Reading a nanobody interface, one mutation at a time

The starting design is a 122-residue nanobody that sits against the helices and N-terminal loop of a YlbF family regulator from Methanothermobacter.

Target sequence: MVIDPRFYKEQVEELGIEGIEIDPSSEEEALRILREVEDAIRNLKRIRYNLHMDMRLIRREYLEKMRDPDIRGDVKRRRALMDERDNLLGPYEGVDRIIDTLLEQLEEASIFLREYAGLEIASTEEW

Starting nanobody: DVQLVESGGGLVQPGGSLRLSCAASGRTFSINVMGWFRQAPGKEREFIGAIFFRTGDIYYALSEKGRFTISRDNSKNTLYLQMNSLRPEDTAVYYCAAVRYDEETDDISDYWGQGTLVTVSS

Predicted starting complex, target first:
Amino acid sequence: MVIDPRFYKEQVEELGIEGIEIDPSSEEEALRILREVEDAIRNLKRIRYNLHMDMRLIRREYLEKMRDPDIRGDVKRRRALMDERDNLLGPYEGVDRIIDTLLEQLEEASIFLREYAGLEIASTEEW
Amino acid sequence: DVQLVESGGGLVQPGGSLRLSCAASGRTFSINVMGWFRQAPGKEREFIGAIFFRTGDIYYALSEKGRFTISRDNSKNTLYLQMNSLRPEDTAVYYCAAVRYDEETDDISDYWGQGTLVTVSS
């Protein structure tokens, strides 16, 4: 069940990550934004897991094709199949790179927001 | 070794509802995800939505948001598609698909049903 990579890109865009502004004006706002960031991280990881399953399916199909005796003994035909596989994988790898970039940015934002709110959390220990 | 059989297709008037079923049989233990696709004449196969068994998450294509609902019987390997407010552009062959993935052996396979025709016409 290989899903068009445009669907995964659309799922990432639906998360609205570009609309999350990391500019808290209070510890309460930092905690609210942190919740959005953590939700985005969880959803990106779910999308990536499903994206990787489809990439595994594609790789598996091409491994099976390369077992054909007419293919196994023909270096030129095997190379052609590898190129075809890589062309199919390219768009999925593109989405995977977008997800990796977003996860890196969100994880940095998470650290900043926790530090901002952690000063407030440390203060609430006096309660 | 996994067999998928769709049922519930047929003729329905615009604005009507239909419930499709997909029964999985055979070696179903490692089914990781099941989903629905459709293909209208002359068009590419279109993803509708899927349920991921590990997490219970249900994903829908953006274009189908709000009219279609995916569910499954938790005690059985049966997937459902509830379609409401049907329109003539929903006319297509609807396909069920499943992925079997064994994390220990890294074996992965997908399976497709033969499809069920849904016709929405006045």

All structures and outcomes here are computed, not measured. Numbering runs sequentially along each chain and follows no antibody scheme.

The nanobody's CDR2 loop faces target R46, Y49, N50 and M53, while CDR3 reaches along to target R56, L57 and R60. Several binder side chains, including V33, F37 and V99, surround target M1. Each step makes one mutation in the parent, meaning the best nanobody so far.

Q: Would D57→Y, in CDR2, bind the target better or worse than the parent?

A: Worse, by prediction. The aspartate forms a salt bridge with target R46, which neutral tyrosine cannot replace. The variant has no reliable modelled placement, so that explanation is an inference.

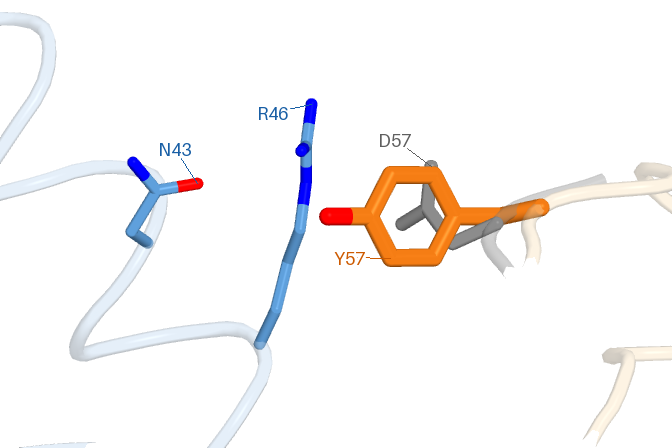
D57→Y overlaid on the parent's pose near target N43 and R46, with the old side chain gray, the new one orange and target residues blue. Here and below, any dashes link polar atoms that lie close in one sampled model; only those that persist from model to model count as bonds in the text.

Q: Does F52→K, in CDR2, bind less or more avidly?

A: Far more avidly in the prediction, and it becomes the parent. Phenylalanine lies against target N50 and M53. Lysine keeps the N50 contact and adds a salt bridge to target D54, while binder T55 and D57 gain hydrogen bonds to N50. These polar pairings seem to outweigh lost nonpolar contacts, including those of binder F47 with target I3 and F7.

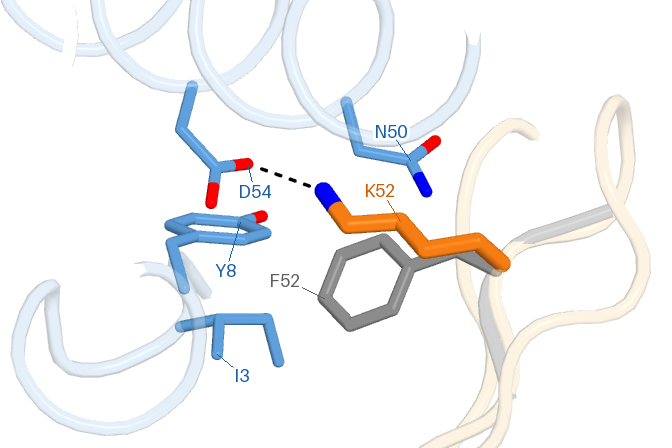
F52→K, with the old binder overlaid on the new pose, near target I3, Y8, N50 and D54.

Q: Is T55→W, in CDR2, predicted to strengthen or weaken binding?

A: Neither, so the parent stays. Tryptophan still touches target R46 and Y49 but gives up threonine's hydrogen bond to target N50. Gains elsewhere, such as a hydrogen bond from binder K52 to target Y8, may compensate.

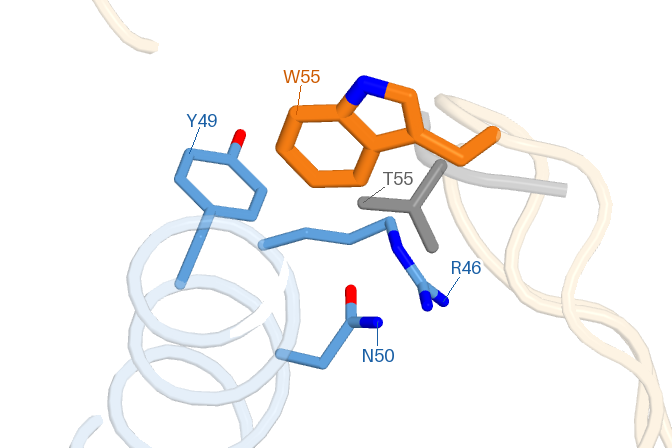
T55→W beside target R46, Y49 and N50.

Q: With K52 in place, does D57→Y make a weaker or stronger partner?

A: A far weaker one, the model suggests. In this parent, aspartate hydrogen-bonds to target Q11 and N50 as well as pairing with R46. The variant finds no convincing fit, plausibly because a bulky neutral ring disrupts that network.

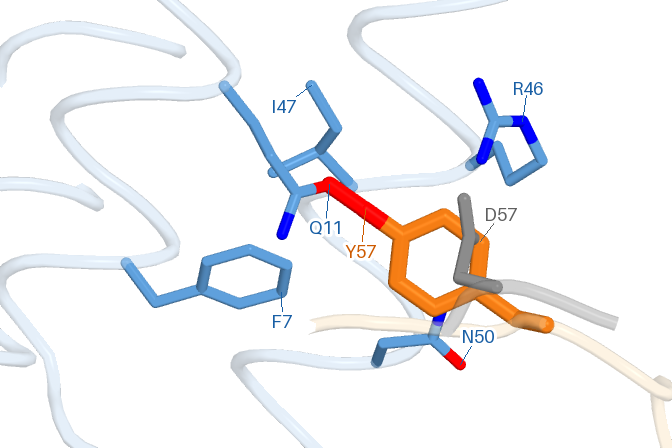
D57→Y among target F7, Q11, R46, I47 and N50.

Q: Would Y101→I, in CDR3, bind better or worse?

A: About the same in the model, and it is not kept. Isoleucine preserves contact with target M53 and L57 but loses tyrosine's contact and hydrogen bond with R56. The nonpolar contacts may be the more useful part.

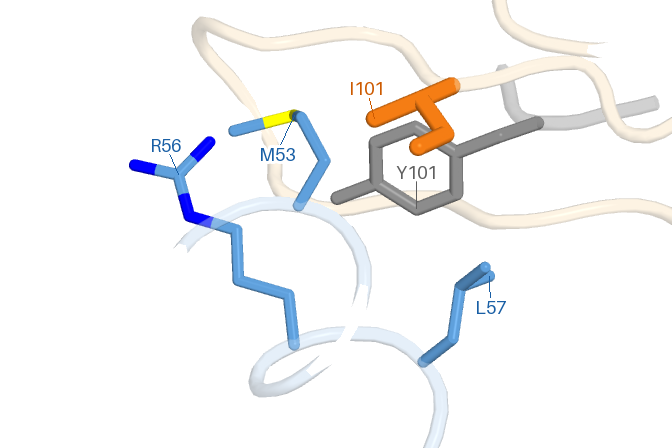
Y101→I beside target M53, R56 and L57.

Q: Does R54→L, in CDR2, bind less or more avidly?

A: Less avidly, as computed. Both side chains rest against target Y49, but only arginine hydrogen-bonds to it, which suggests that the polar tip contributes.

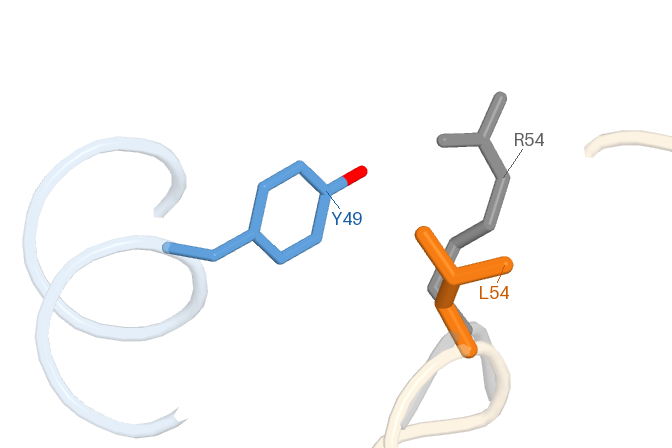
R54→L beside target Y49.

Q: Is D107→L, in CDR3, predicted to strengthen or weaken binding?

A: Predicted binding stays about the same, and the parent is retained. Aspartate only grazes target R60 here, and leucine makes no lasting contact, so little seems to be at stake.

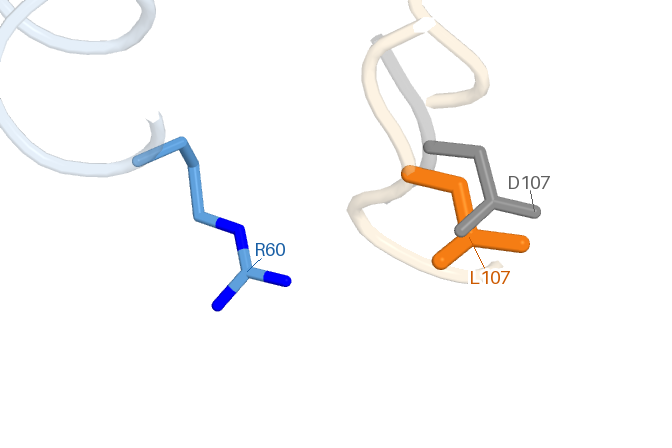
D107→L near target R60.

Q: Does K52→S make a weaker or stronger partner?

A: Far weaker, by prediction. Serine is short and uncharged, so it cannot reproduce lysine's salt bridge to target D54. That loss is a likely cause, though no dependable bound structure emerges.

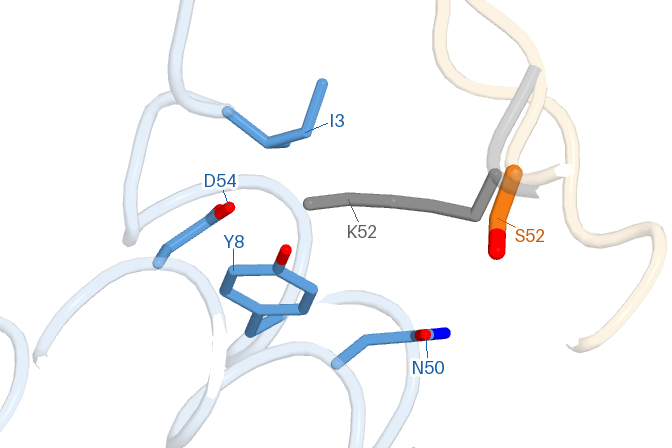
K52→S overlaid on the parent's pose near target I3, Y8, N50 and D54.

Q: Would V99→F, in CDR3, bind better or worse?

A: Far worse, according to the model. Valine sits against target M1, whereas the variant cannot be placed with confidence. An aromatic ring may be too large for this spot.

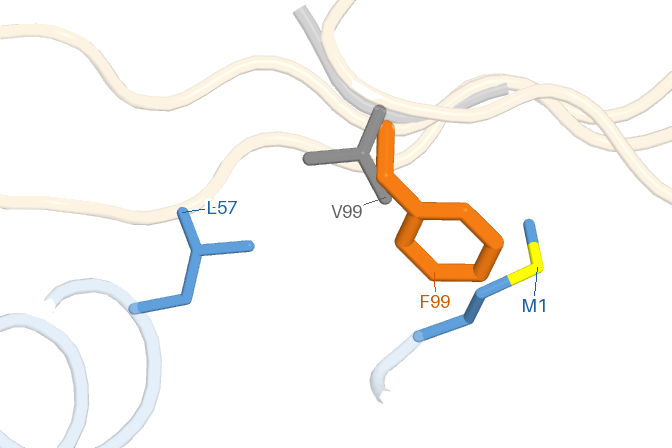
V99→F overlaid on the parent's pose near target M1 and L57.

Q: Does V99→Y bind less or more avidly?

A: Less avidly, the calculation says. Tyrosine keeps contact with target M1 and adds a hydrogen bond to its backbone. That bond may partly offset the cost of a ring, but compact valine remains preferred.

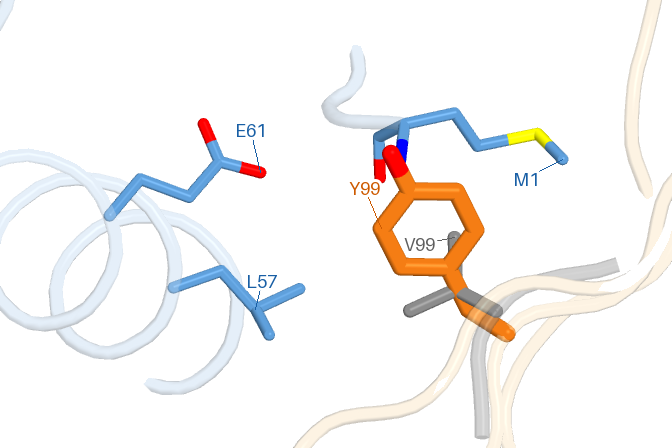
V99→Y near target M1, L57 and E61.

Q: Is A98→V, in CDR3, predicted to strengthen or weaken binding?

A: Neither, and alanine stays. Both residues merely brush target M1, which probably explains the indifference.

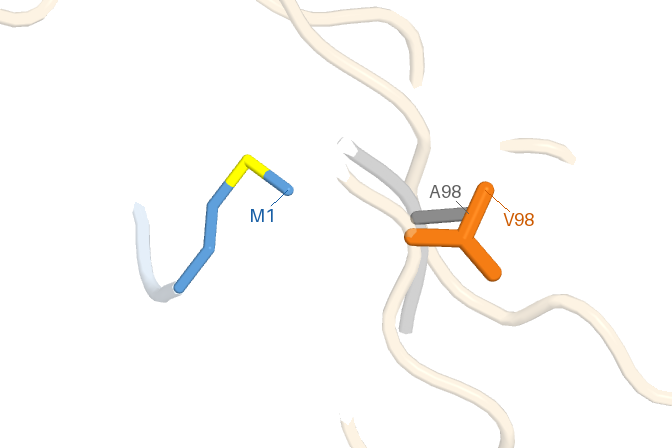
A98→V near target M1.

Q: Does T105→W, in CDR3, make a weaker or stronger partner?

A: Apparently neither in the model, so the parent is unchanged. Neither side chain engages the target steadily, and the added bulk seems to have nothing to meet.

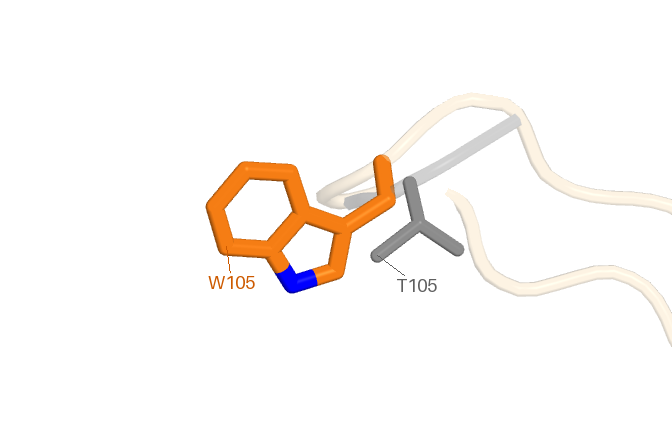
T105→W, with no target residue close enough to draw.

Q: Would K52→I bind better or worse?

A: Far worse, as predicted. Isoleucine offers hydrocarbon but no charge for target D54, and the variant has no trustworthy placement. As with serine, the missing salt bridge is the likely cause.

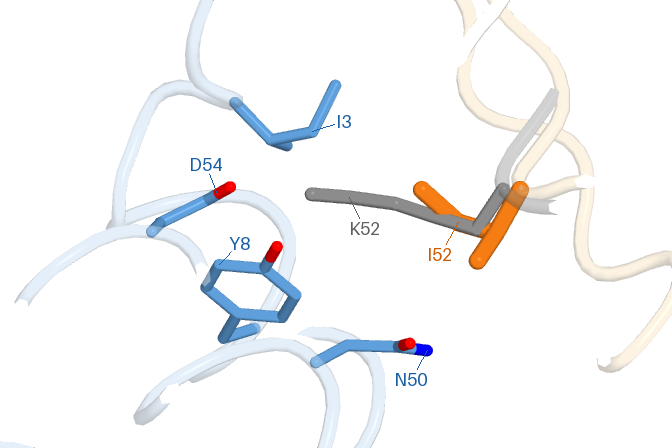
K52→I overlaid on the parent's pose near target I3, Y8, N50 and D54.

Q: Does I108→V, in CDR3, bind less or more avidly?

A: More avidly, by prediction, so V108 joins K52 in the parent. Valine is one carbon smaller and touches the same target residues, L57 and R60. Elsewhere, binder Y101 and D106 lose polar links to target R56. These contacts do not explain the gain.

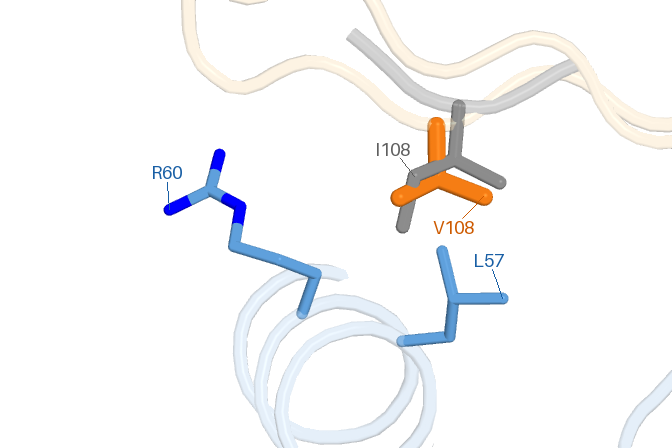
I108→V beside target L57 and R60.

Q: Is D106→K, in CDR3, predicted to strengthen or weaken binding?

A: It is predicted to weaken it greatly. Aspartate holds target R60 through a salt bridge and a backbone hydrogen bond. The variant has no clear bound arrangement, perhaps because lysine and arginine repel each other.

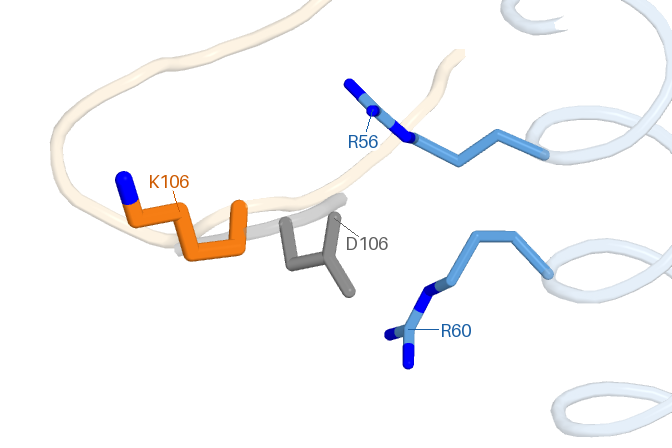
D106→K overlaid on the parent's pose near target R56 and R60.

Q: Does Y59→I, in CDR2, make a weaker or stronger partner?

A: Far weaker, the model indicates. Tyrosine nestles against target I3, F7, Y8 and Q11 and hydrogen-bonds to Q11 and N50, linking two stretches of the target. Isoleucine lacks both ring and hydroxyl, which may be why no reliable fit appears.

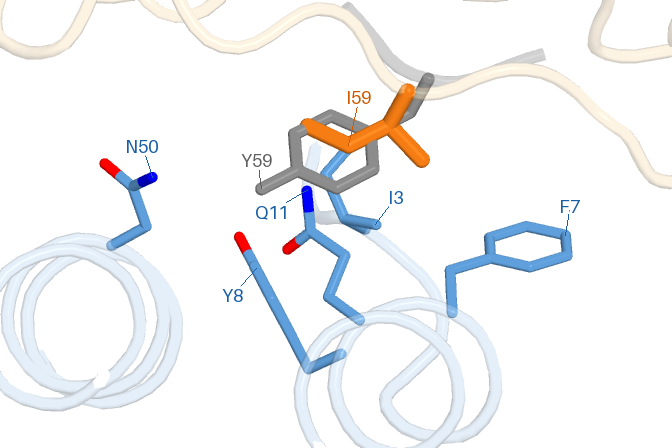
Y59→I among target I3, F7, Y8, Q11 and N50.

Q: Would K52→F, restoring the starting residue, bind better or worse?

A: Far worse, as computed. Phenylalanine still touches target N50, and binder F47 regains target I3 and F7. However, the salt bridge to target D54 disappears, as does binder T55's hydrogen bond to N50. This again points to the value of lysine's charge.

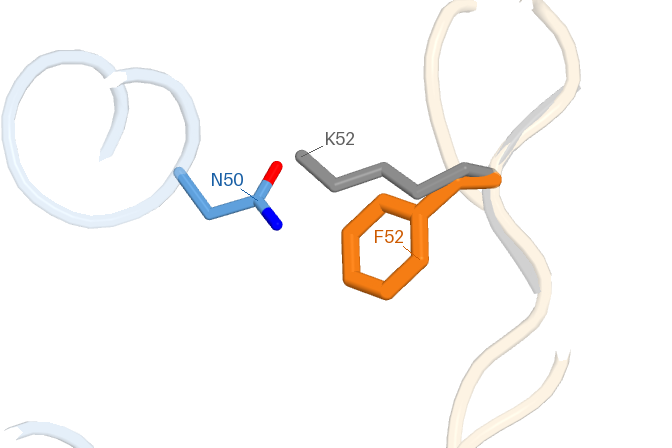
K52→F, with the old binder overlaid on the new pose, beside target N50.

Q: With both K52 and V108 present, does D57→Y bind less or more avidly?

A: Far less avidly in the prediction. Aspartate links target Q11, R46 and N50, and the tyrosine variant again lacks a credible placement. The salt bridge to R46 is common to all three parents tested, making its loss a plausible shared cause.

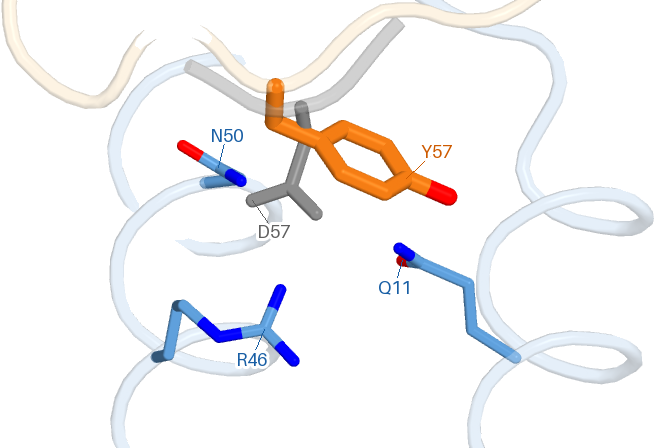
D57→Y overlaid on the parent's pose near target Q11, R46 and N50.

The best design overall carries F52→K and I108→V. It is predicted to bind far better than the start, with moderate confidence in its modelled interface.

Final nanobody: DVQLVESGGGLVQPGGSLRLSCAASGRTFSINVMGWFRQAPGKEREFIGAIKFRTGDIYYALSEKGRFTISRDNSKNTLYLQMNSLRPEDTAVYYCAAVRYDEETDDVSDYWGQGTLVTVSS

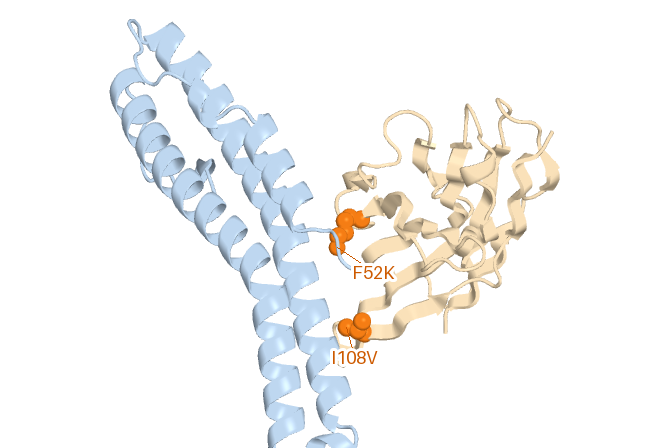
The whole final complex, with the target pale blue, the binder pale orange and the side chains changed by F52→K and I108→V as orange spheres.

Against this target, the predictions favor matched charges: binder K52 for target D54, binder D57 for target R46, and binder D106 for target R60. They also favor tyrosine at binder position 59, combining a broad ring with hydrogen bonds to target Q11 and N50, and a hydrogen-bonding arginine at binder position 54 beside target Y49. Compact valines suit binder positions 99 and 108, against target M1 and L57, while either tyrosine or isoleucine at 101 covers target M53 and L57.

The predictions argue against removing the charge at binder positions 52 or 57, reversing it at 106, or putting an aromatic ring at 99. Larger or more hydrophobic side chains at binder positions 55, 98, 105 and 107 bring no expected gain in the forms tried.